# Fitting an antibody Fv to a DUF2188 domain-containing protein

The surface covered by the binder was a mostly helical face of a DUF2188 domain-containing protein from an Actinomycetes bacterium, where aromatic side chains lay among threonines and charged residues. The binder was an antibody Fv. All structures and outcomes described here were predicted by computation, and none was measured.

Target sequence: MNDLDQANRYLVRVERARDGWEVRILDPHGSVVWTRHCSGEAEARTFASTVRQHVYWLSSEKFREYYRLDGDQVAGEAD

Starting design: VH: QVQLVQSGAEVKKPGSSVKVSCKASGGTFSSYLFGWVRQAPGQGLEWMGVIDPEDDKTDYPQRFQGRVTITADESTATAYMELRSLRSDDTAVYYCARDSVELGVPPVLAYWGQGTLVTVSS VL: DIQMTQSPSSLSASVGDRVTITCRASDMITFFLNWYQHKPGEAPKLLIYSADNLHTGVPSRFSGSGSGTDFTLTINNLQPEDFATYYCQQDFNFRFSFGGGTKVEIK

This is the structural model for those sequences.
């Protein structure tokens, strides 16, 4: 039995944006499903580290609920 | 309606163990994280650890590693905290708390039990 | 582990006062900071989550601010029911930690 059957497979990327930085969550298919704008690189990297802890700790079902993700569609930003 | 109801006060001798229960209602038990916090007389709040009932994943602060075990029973919607090798400085009020997924990220402990006084004395 | 340092440890104030409590994290936590009110014989009560969001049912005289490492809880127009101990708590990671508390006492 795979002990990671409920393993969260979302990905987190930090990207430079026109007016700052973004933290992006990608679904397992590679689609961006969540974004958060950050004014600086340090803020974005720090926030992304917490999101990666959530990916590690939470099942994909809980993670979707916390971030209000709508499956494999490009969802609006949480908030 | 979220409600966390804890077991009653206990008096224990040094060297023994205590297991406090926290029965949850309101929502699906395995959908939430449960944490434990204590407060000794005259002291602040102290984090003891967390459980995810979905997969029984736990995490404990270093000072409690080896002494605390947090468990969950989905069939009774009850979380448990067991503290072993009790000392007099373990006398405290012990609280369970549940996260509030609706507040978003991160897991925010919005719902609390009434507290359980554990007194450790010889 | 991330240590949270609250200031002051206690303060005296009168009804109607504005009080300010500060909290400093030992590491960058962005906005992963909550505030709790705690009265003897009661469970802790969530006031503010994610640095500046007012929890449902909490009076608007409470507000939070800050990000990074330095955070502030402000109580405007202090009321008799606000005399309590206040705690900050970080949830940047799952090893949550609390500040030492600030006791707000009647002058």
């Amino acid at each position: 039995m795979n002990d990671l059957d409920q393993a969260n497979r979302y990905l987190v990327r930090v990207e430079r944006a026109r007016d700052g930085w973004e933290v992006r969550i990608l679904d397992p298919h590679g689609s961006v499903v969540w974004t958060r704008h950050c004014s600086g690189e340090a803020e974005a990297r720090t926030f992304a580290s917490t999101v990666r802890q959530h990916v590690y700790w939470l099942s994909s079902e809980k993670f979707r609920e916390y971030y209000r993700l709508d499956g494999d569609q490009v969802a609006g930003e949480a908030d | 309606q979220v409600q966390l109801v804890q077991s009653g006060a206990e008096v224990k001798k040094p060297g023994s163990s205590v297991k406090v229960s926290c029965k949850a209602s309101g929502g699906t038990f395995s959908s939430y994280l449960f944490g434990w916090v204590r407060q000794a007389p005259g002291q602040g709040l102290e984090w003891m650890g967390v459980i995810d009932p979905e997969d029984d994943k736990t995490d404990y602060p270093q000072r409690f590693q080896g002494r605390v075990t947090i468990t969950a029973d989905e069939s009774t919607a009850t979380a448990y905290m067991e503290l072993r090798s009790l000392r007099s400085d373990d006398t405290a009020v012990y609280y369970c708390a549940r996260d509030s997924v609706e507040l978003g990220v991160p897991p925010v402990l919005a719902y609390w039990g009434q507290g359980t006084l554990v007194t450790v004395s010889s | 582990d991330i240590q949270m340092t609250q200031s002051p440890s206690s303060l005296s104030a009168s009804v109607g006062d504005r009080v300010t409590i500060t909290c400093r994290a030992s590491d960058m936590i962005t906005f992963f900071l909550n505030w709790y009110q705690h009265k003897p014989g009661e469970a802790p009560k969530l006031l503010i989550y994610s640095a500046d969001n007012l929890h449902t049912g909490v009076p608007s005289r409470f507000s939070g601010s800050g990000s990074g490492t330095d955070f502030t809880l402000t109580i405007n127009n202090l009321q008799p029911e606000d005399f309590a101990t206040y705690y900050c708590q970080q949830d940047f990671n799952f090893r949550f930690s609390f500040g030492g508390g600030t006791k707000v006492e009647i002058k």

Residues are numbered sequentially along each chain, not by an antibody scheme. Binder residues are marked heavy or light, and all others belong to the target.

At the start, CDR-H2 lay against W57 and K62, CDR-H3 against E65 and Y66, and the light chain over a patch including T46, F47 and T50. Each mutant was compared with the reference, the best design up to that point.

## 1. Heavy S30W and P107Y

Heavy S30W with P107Y reduced predicted binding. Heavy W30 kept the hydrogen bond to K62, which used its backbone. Heavy P107 had packed on Y66, whereas the larger tyrosine lay on H54, and light F94 lost its own contact there, suggesting competition for space. Heavy V50 also left W57.

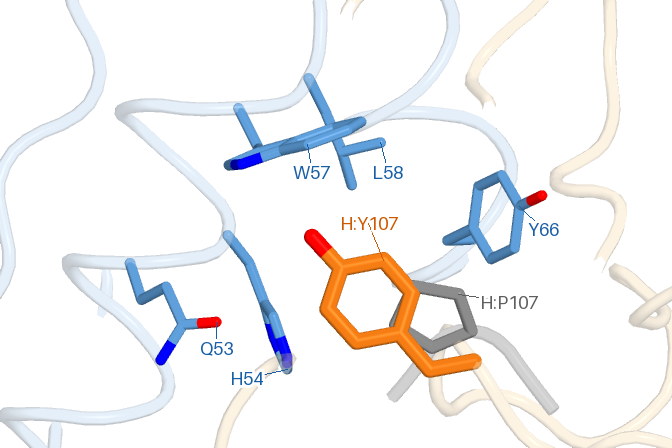
Heavy P107Y is shown near H54, W57 and Y66, with the old side chain gray, the new one orange and target residues blue. Only one of the repeated predictions is pictured each time, with dashes for its possible hydrogen bonds; only those that persist from model to model count as bonds in the text.

## 2. Heavy G104R, light F31Y and F32M

Heavy G104R with light F31Y and F32M came out behind in the prediction. The arginine reached D79, and light Y31 added a hydrogen bond to R36 while retaining its packing. However, light M32 only grazed F47 and T50, where the phenylalanine ring had packed, and heavy E54 lost its salt bridge to K62. The gains apparently did not offset the losses.

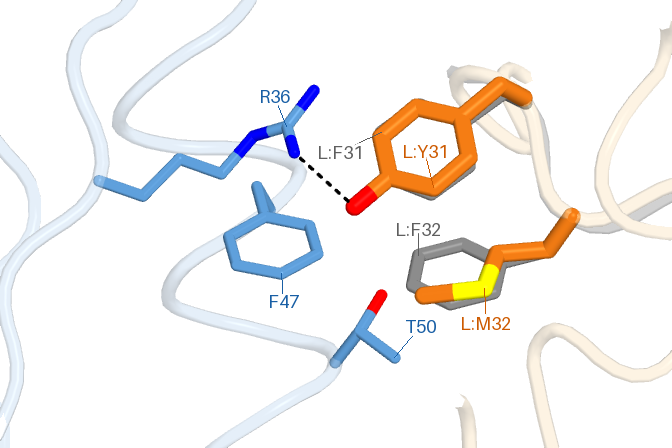
Light F31Y and F32M are shown with R36, F47 and T50.

## 3. Heavy G104V

Heavy G104V alone was predicted to diminish binding sharply. This CDR-H3 glycine had merely brushed Y66 and R68, yet the mutant could not be placed reliably on the target. Glycine permits backbone angles that branched valine resists, so the loop may have needed its flexibility or small size.

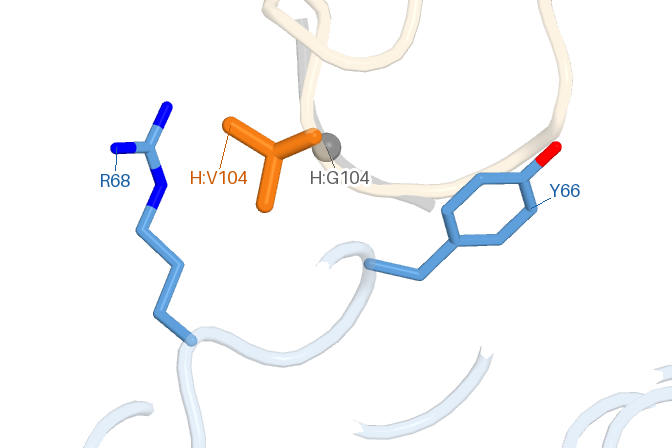
Heavy G104V is shown beside Y66 and R68.

## 4. Heavy L33K, E54K and P107I

Together, heavy L33K, E54K and P107I were computed to be strongly unfavorable. No dependable binding geometry emerged. Heavy E54 had formed a hydrogen bond to S59 and a salt bridge to K62, and heavy L33 had also been near K62, so the new lysines plausibly met repulsion. Replacing the proline that rested on Y66 may have contributed.

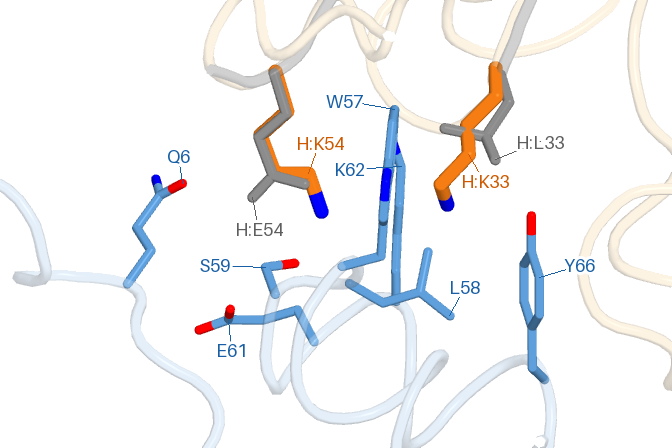
Heavy E54K and L33K are laid onto the earlier design's pose near S59, K62 and Y66.

## 5. Heavy G104Y and V105E, light F31D

Predicted binding was greatly reduced by heavy G104Y and V105E with light F31D. The complex was too uncertain to show new contacts. Possible causes included losing the loop glycine, placing a charge near H54 and Y66, and removing the light F31 ring from R36 and F47.

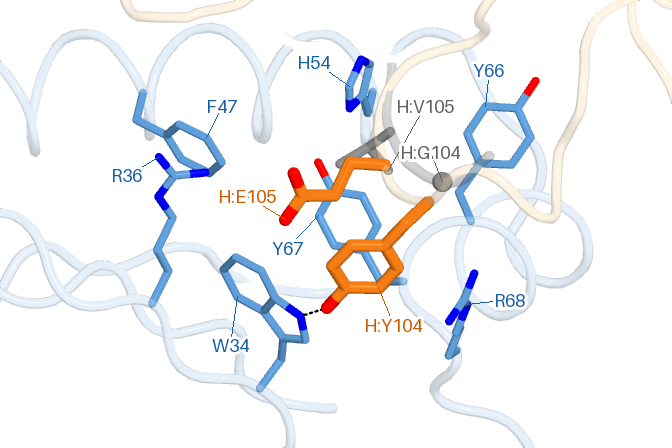
Heavy V105E and G104Y are shown with F47, H54, Y66 and R68.

## 6. Heavy G104N

Heavy G104N was computed to be unfavorable. The asparagine held no steady contact in place of glycine's glancing ones with Y66 and R68. It cost less than valine, perhaps because asparagine more readily adopts glycine-like backbone angles.

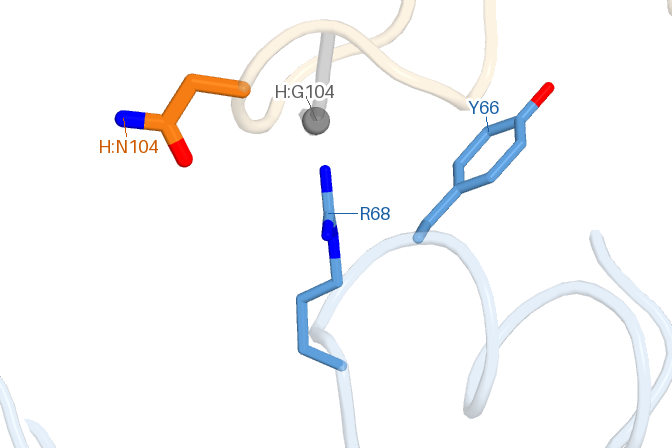
Heavy G104N is shown beside Y66 and R68.

## 7. Heavy P106Y and light M28D

Heavy P106Y with light M28D came out far behind in the prediction. The mutant had no reliable placement. The proline, close to H54 and Y66, may have shaped CDR-H3, while short, charged aspartate was probably a poor substitute for methionine against T46.

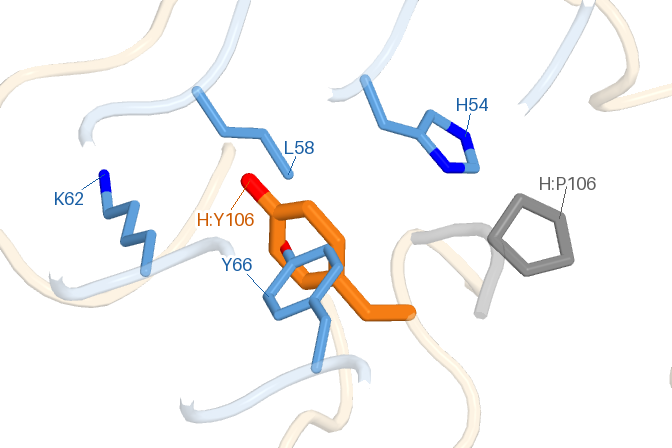
Heavy P106Y is laid onto the earlier design's pose near H54, L58, K62 and Y66.

## 8. Heavy D52E and D99I, light M28Y

Heavy D52E and D99I with light M28Y were predicted to diminish binding greatly, and left the pose uncertain. Heavy D52 had packed on W57 and paired with K62, a fit that longer glutamate might upset. Isoleucine could not reproduce the side-chain hydrogen bond from heavy D99 to Y66, and tyrosine added bulk where light M28 had met T46. These effects could not be separated.

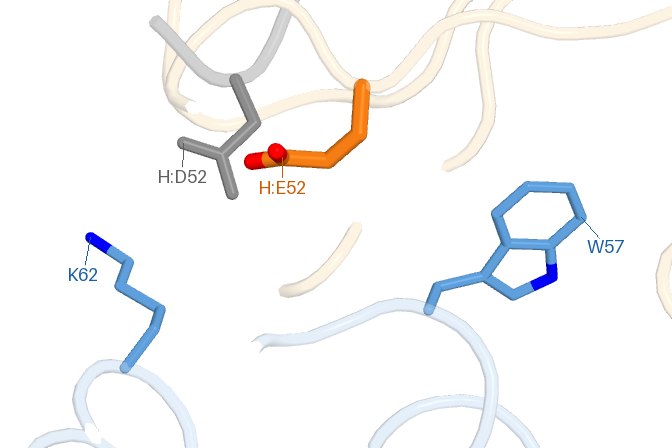
Heavy D52E is shown with W57 and K62.

## 9. Heavy V105Y

Heavy V105Y improved predicted binding, and the mutant replaced the starting design as the reference. Valine had scarcely reached H54 and Y66. Tyrosine packed on F47 and Y67 and hydrogen-bonded to R36. Its ring apparently filled an unused space among the target's aromatic residues while presenting a polar tip to the arginine.

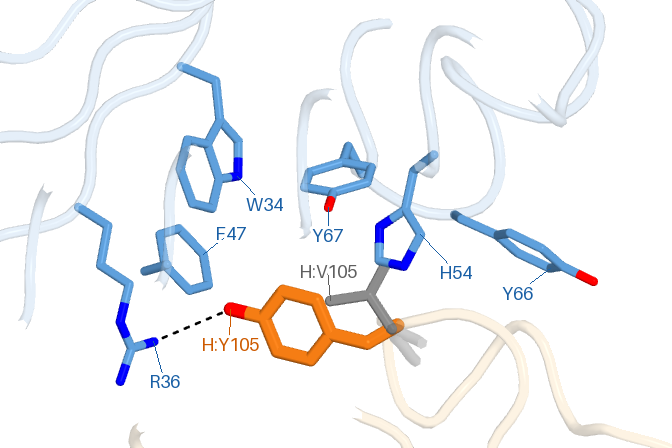
Heavy V105Y is shown with W34, R36, F47 and Y67.

## 10. Heavy D55N

Heavy D55N left predicted binding essentially unchanged and was not retained. The CDR-H2 aspartate had made no lasting contact, whereas asparagine hydrogen-bonded to the backbone of W57. Such a bond may do little more than replace one to water.

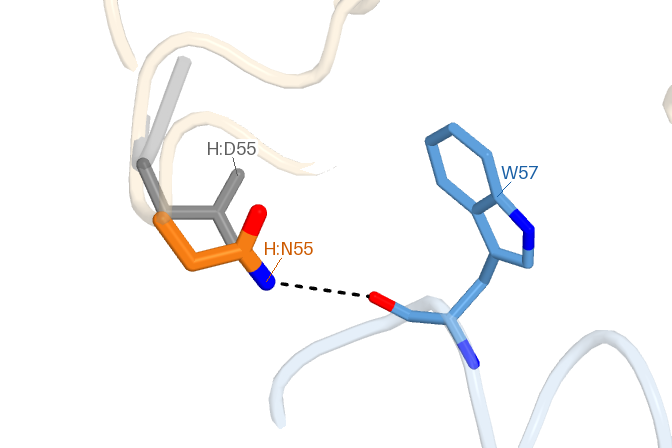
Heavy D55N is shown next to W57.

## 11. Light F31G and F32L

Light F31G with F32L was computed to be strongly unfavorable. These CDR-L1 rings had covered R36, F47 and T50, and neither replacement stayed in contact with the target. Glycine and leucine probably lacked the necessary reach and flat surface. In CDR-H3, heavy P106 lost its packing as heavy P107 moved onto Y66.

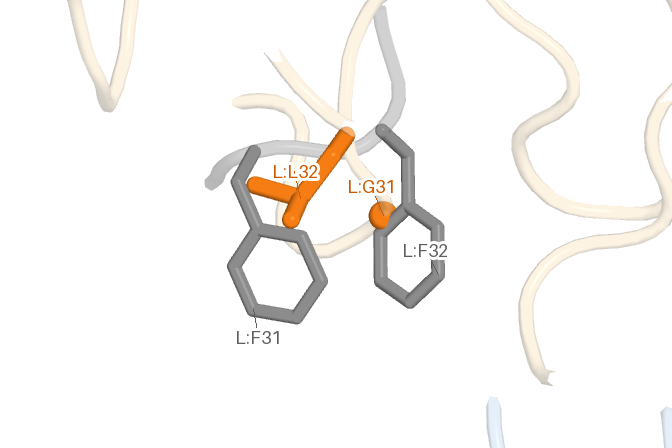
Light F32L and F31G are shown with the old binder laid onto the new pose and no target residue close enough to draw.

## 12. Light T30L

With light T30L, predicted binding was about unchanged, so the reference stood. Leucine packed on T46 and F47 as threonine had, suggesting that the hydroxyl was dispensable. Packing again passed from heavy P106 to heavy P107, so that shift alone was unlikely to explain the previous mutant's decline.

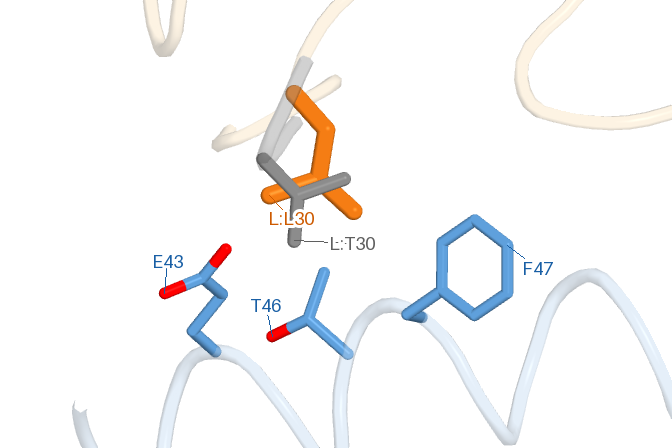
Light T30L is shown with E43, T46 and F47.

## 13. Heavy T58S and Y105N

Heavy T58S with Y105N greatly reduced predicted binding. Heavy position 58 only skimmed W57 before and after. Heavy N105 still packed on Y67 but gave up F47 and the hydrogen bond to R36, making loss of the tyrosine the likelier cause.

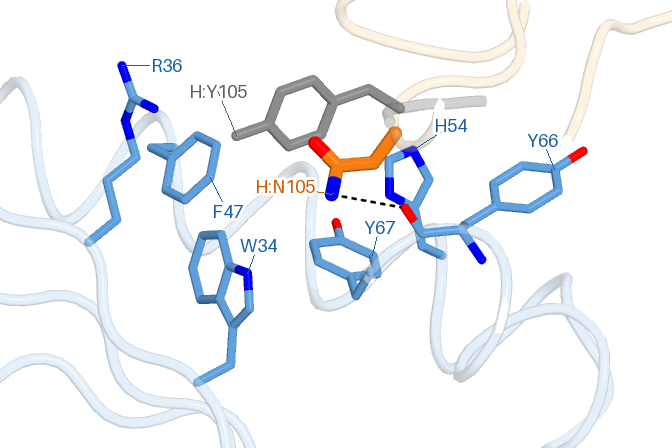
Heavy Y105N is shown with R36, F47 and Y67.

## 14. Heavy L33I and Y105E

Heavy L33I with Y105E came out far behind in the prediction. The binder shifted on the target, and heavy I33 lost leucine's faint contacts with L58, K62 and Y66. Glutamate only grazed Y66 and Y67, and formed no salt bridge to R36 despite its opposite charge. This again suggested that the site suited a ring.

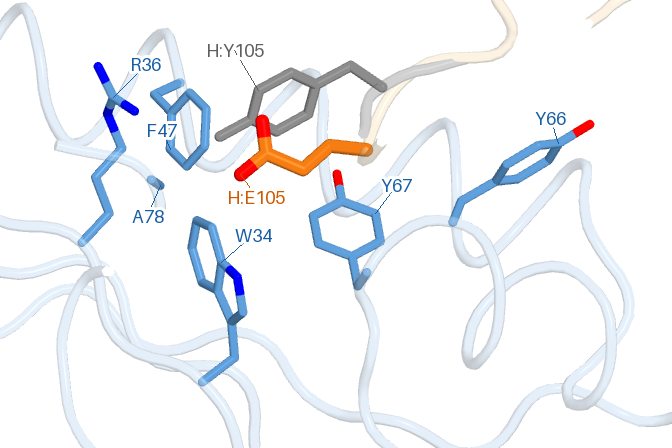
Heavy Y105E is shown with R36, F47, Y66 and Y67.

## 15. Heavy G104L and light T30Y

Heavy G104L with light T30Y was predicted to diminish binding severely, and no trustworthy pose was found. Tyrosine may have been too bulky where light T30 had met T46 and F47. The earlier single mutations, however, made replacement of the glycine beside Y66 and Y67 a strong suspect.

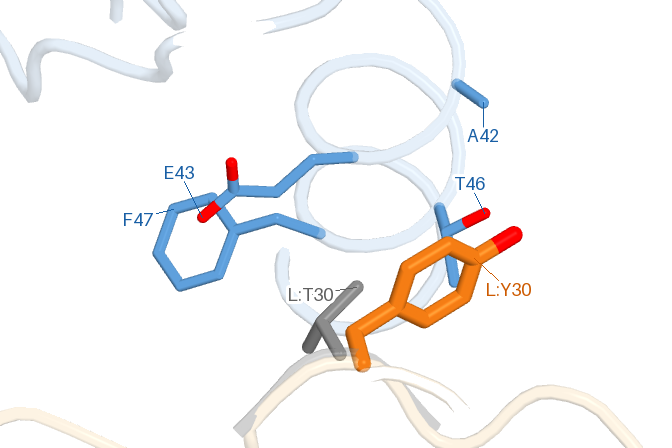
Light T30Y is laid onto the earlier design's pose near E43, T46 and F47.

## 16. Heavy V101I, light F92L and N93T

Heavy V101I with light F92L and N93T was predicted to boost binding, and this mutant became the reference. Heavy I101 kept valine's packing on E65 and Y66, and light position 93 remained at the fringe of Q53. Light L92 stopped packing on T50 but retained its backbone hydrogen bond there and its contact with T46.

The backbones of light L92 and light F94 now hydrogen-bonded to Q53, on which light F94 also packed. Heavy E54 no longer sat close to the like-charged E61. Smaller leucine may have let CDR-L3 settle against the helix, although no mutation was tested alone.

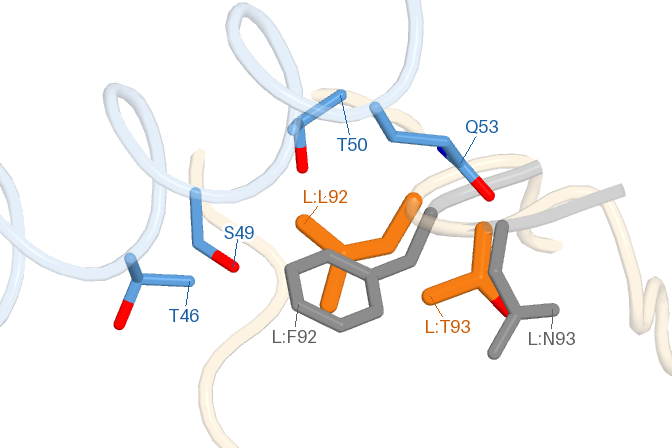
Light F92L and N93T are shown with T46, S49, T50 and Q53.

## 17. Light T30N, F32Q and F94L

Light T30N, F32Q and F94L were together computed to be highly unfavorable. Light N30 added a hydrogen bond to the E43 backbone, and light Q32 added one to T50 but lost F47. Light L94 kept W57 while giving up Q53 and H54. The new polar contacts seemed a poor exchange for broad aromatic packing.

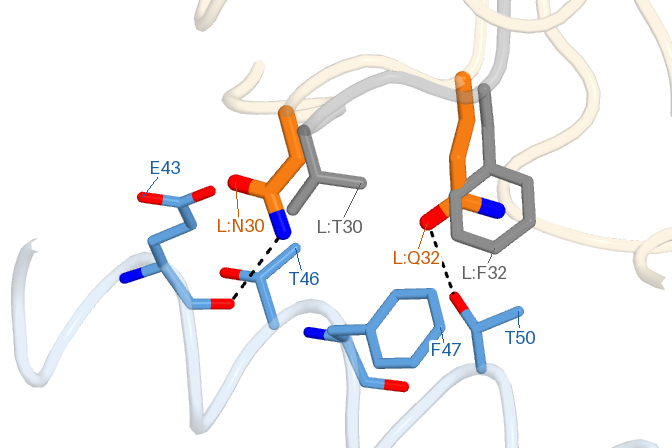
Light T30N and F32Q are shown with E43, T46, F47 and T50.

## 18. Heavy F34Y and light F96L

Heavy F34Y with light F96L came out ahead in the prediction, and both were kept. Neither position, in CDR-H1 and CDR-L3 respectively, touched the target consistently before or after, so the contacts did not explain the gain. An indirect effect on loop support was possible.

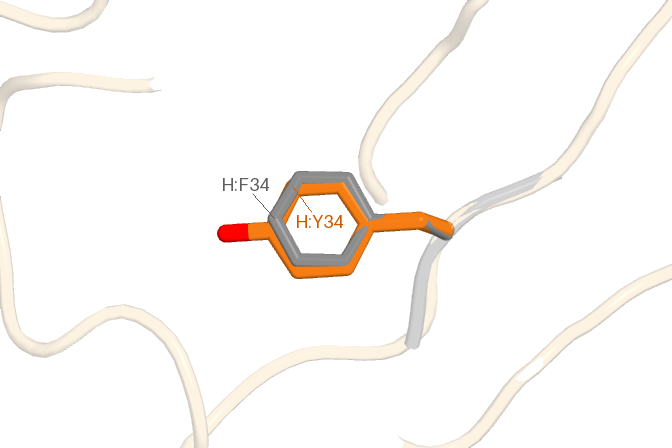
Heavy F34Y is shown with no target residue near enough to draw.

## The resulting design

Mutant 18 was the best overall, with predicted binding greatly improved over the start and a confidently modelled interface. It carried heavy F34Y, V101I and V105Y, and light F92L, N93T and F96L.

Final design: VH: QVQLVQSGAEVKKPGSSVKVSCKASGGTFSSYLYGWVRQAPGQGLEWMGVIDPEDDKTDYPQRFQGRVTITADESTATAYMELRSLRSDDTAVYYCARDSIELGYPPVLAYWGQGTLVTVSS VL: DIQMTQSPSSLSASVGDRVTITCRASDMITFFLNWYQHKPGEAPKLLIYSADNLHTGVPSRFSGSGSGTDFTLTINNLQPEDFATYYCQQDLTFRLSFGGGTKVEIK

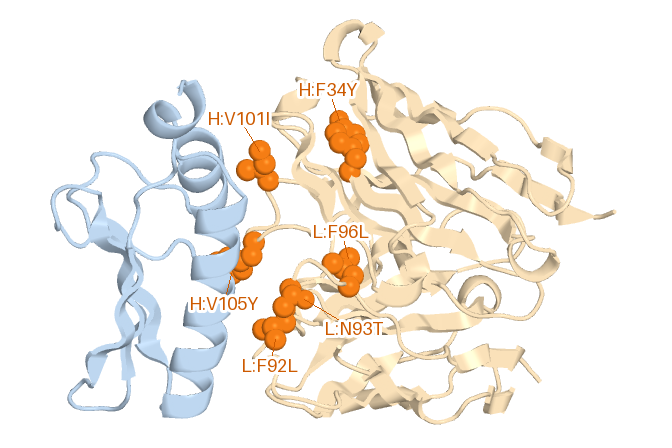
The whole final complex is shown with the target pale blue, the binder pale orange and side chains that differ from the start as orange spheres.

## What this target wants from a binder

The predictions favored aromatic rings around F47: light F31 against R36 and F47, light F32 against F47 and T50, and heavy Y105, the one gain traced to a single mutation. In the final model that tyrosine packed on W34, F47 and Y67 without its earlier hydrogen bond to R36, suggesting that the ring mattered most. Light F94 supplied another ring against H54 and W57.

Around these, the favored design set aliphatic side chains on the helices, with light M28 and light L92 on T46 and heavy I101 on E65 and Y66. It kept acidic heavy D52 and heavy E54 beside K62, and heavy D99 hydrogen-bonded to Y66, although these positions were changed only in combinations. CDR-H3 fared best with glycine at heavy 104 and retained proline at heavy 106.

The predictions argued against adding a side chain at heavy 104 and, on evidence from combined mutations, against placing positive charge near K62 or trading the central rings for smaller or polar groups. Extra hydrogen bonds did not rescue predicted binding when that aromatic packing was lost.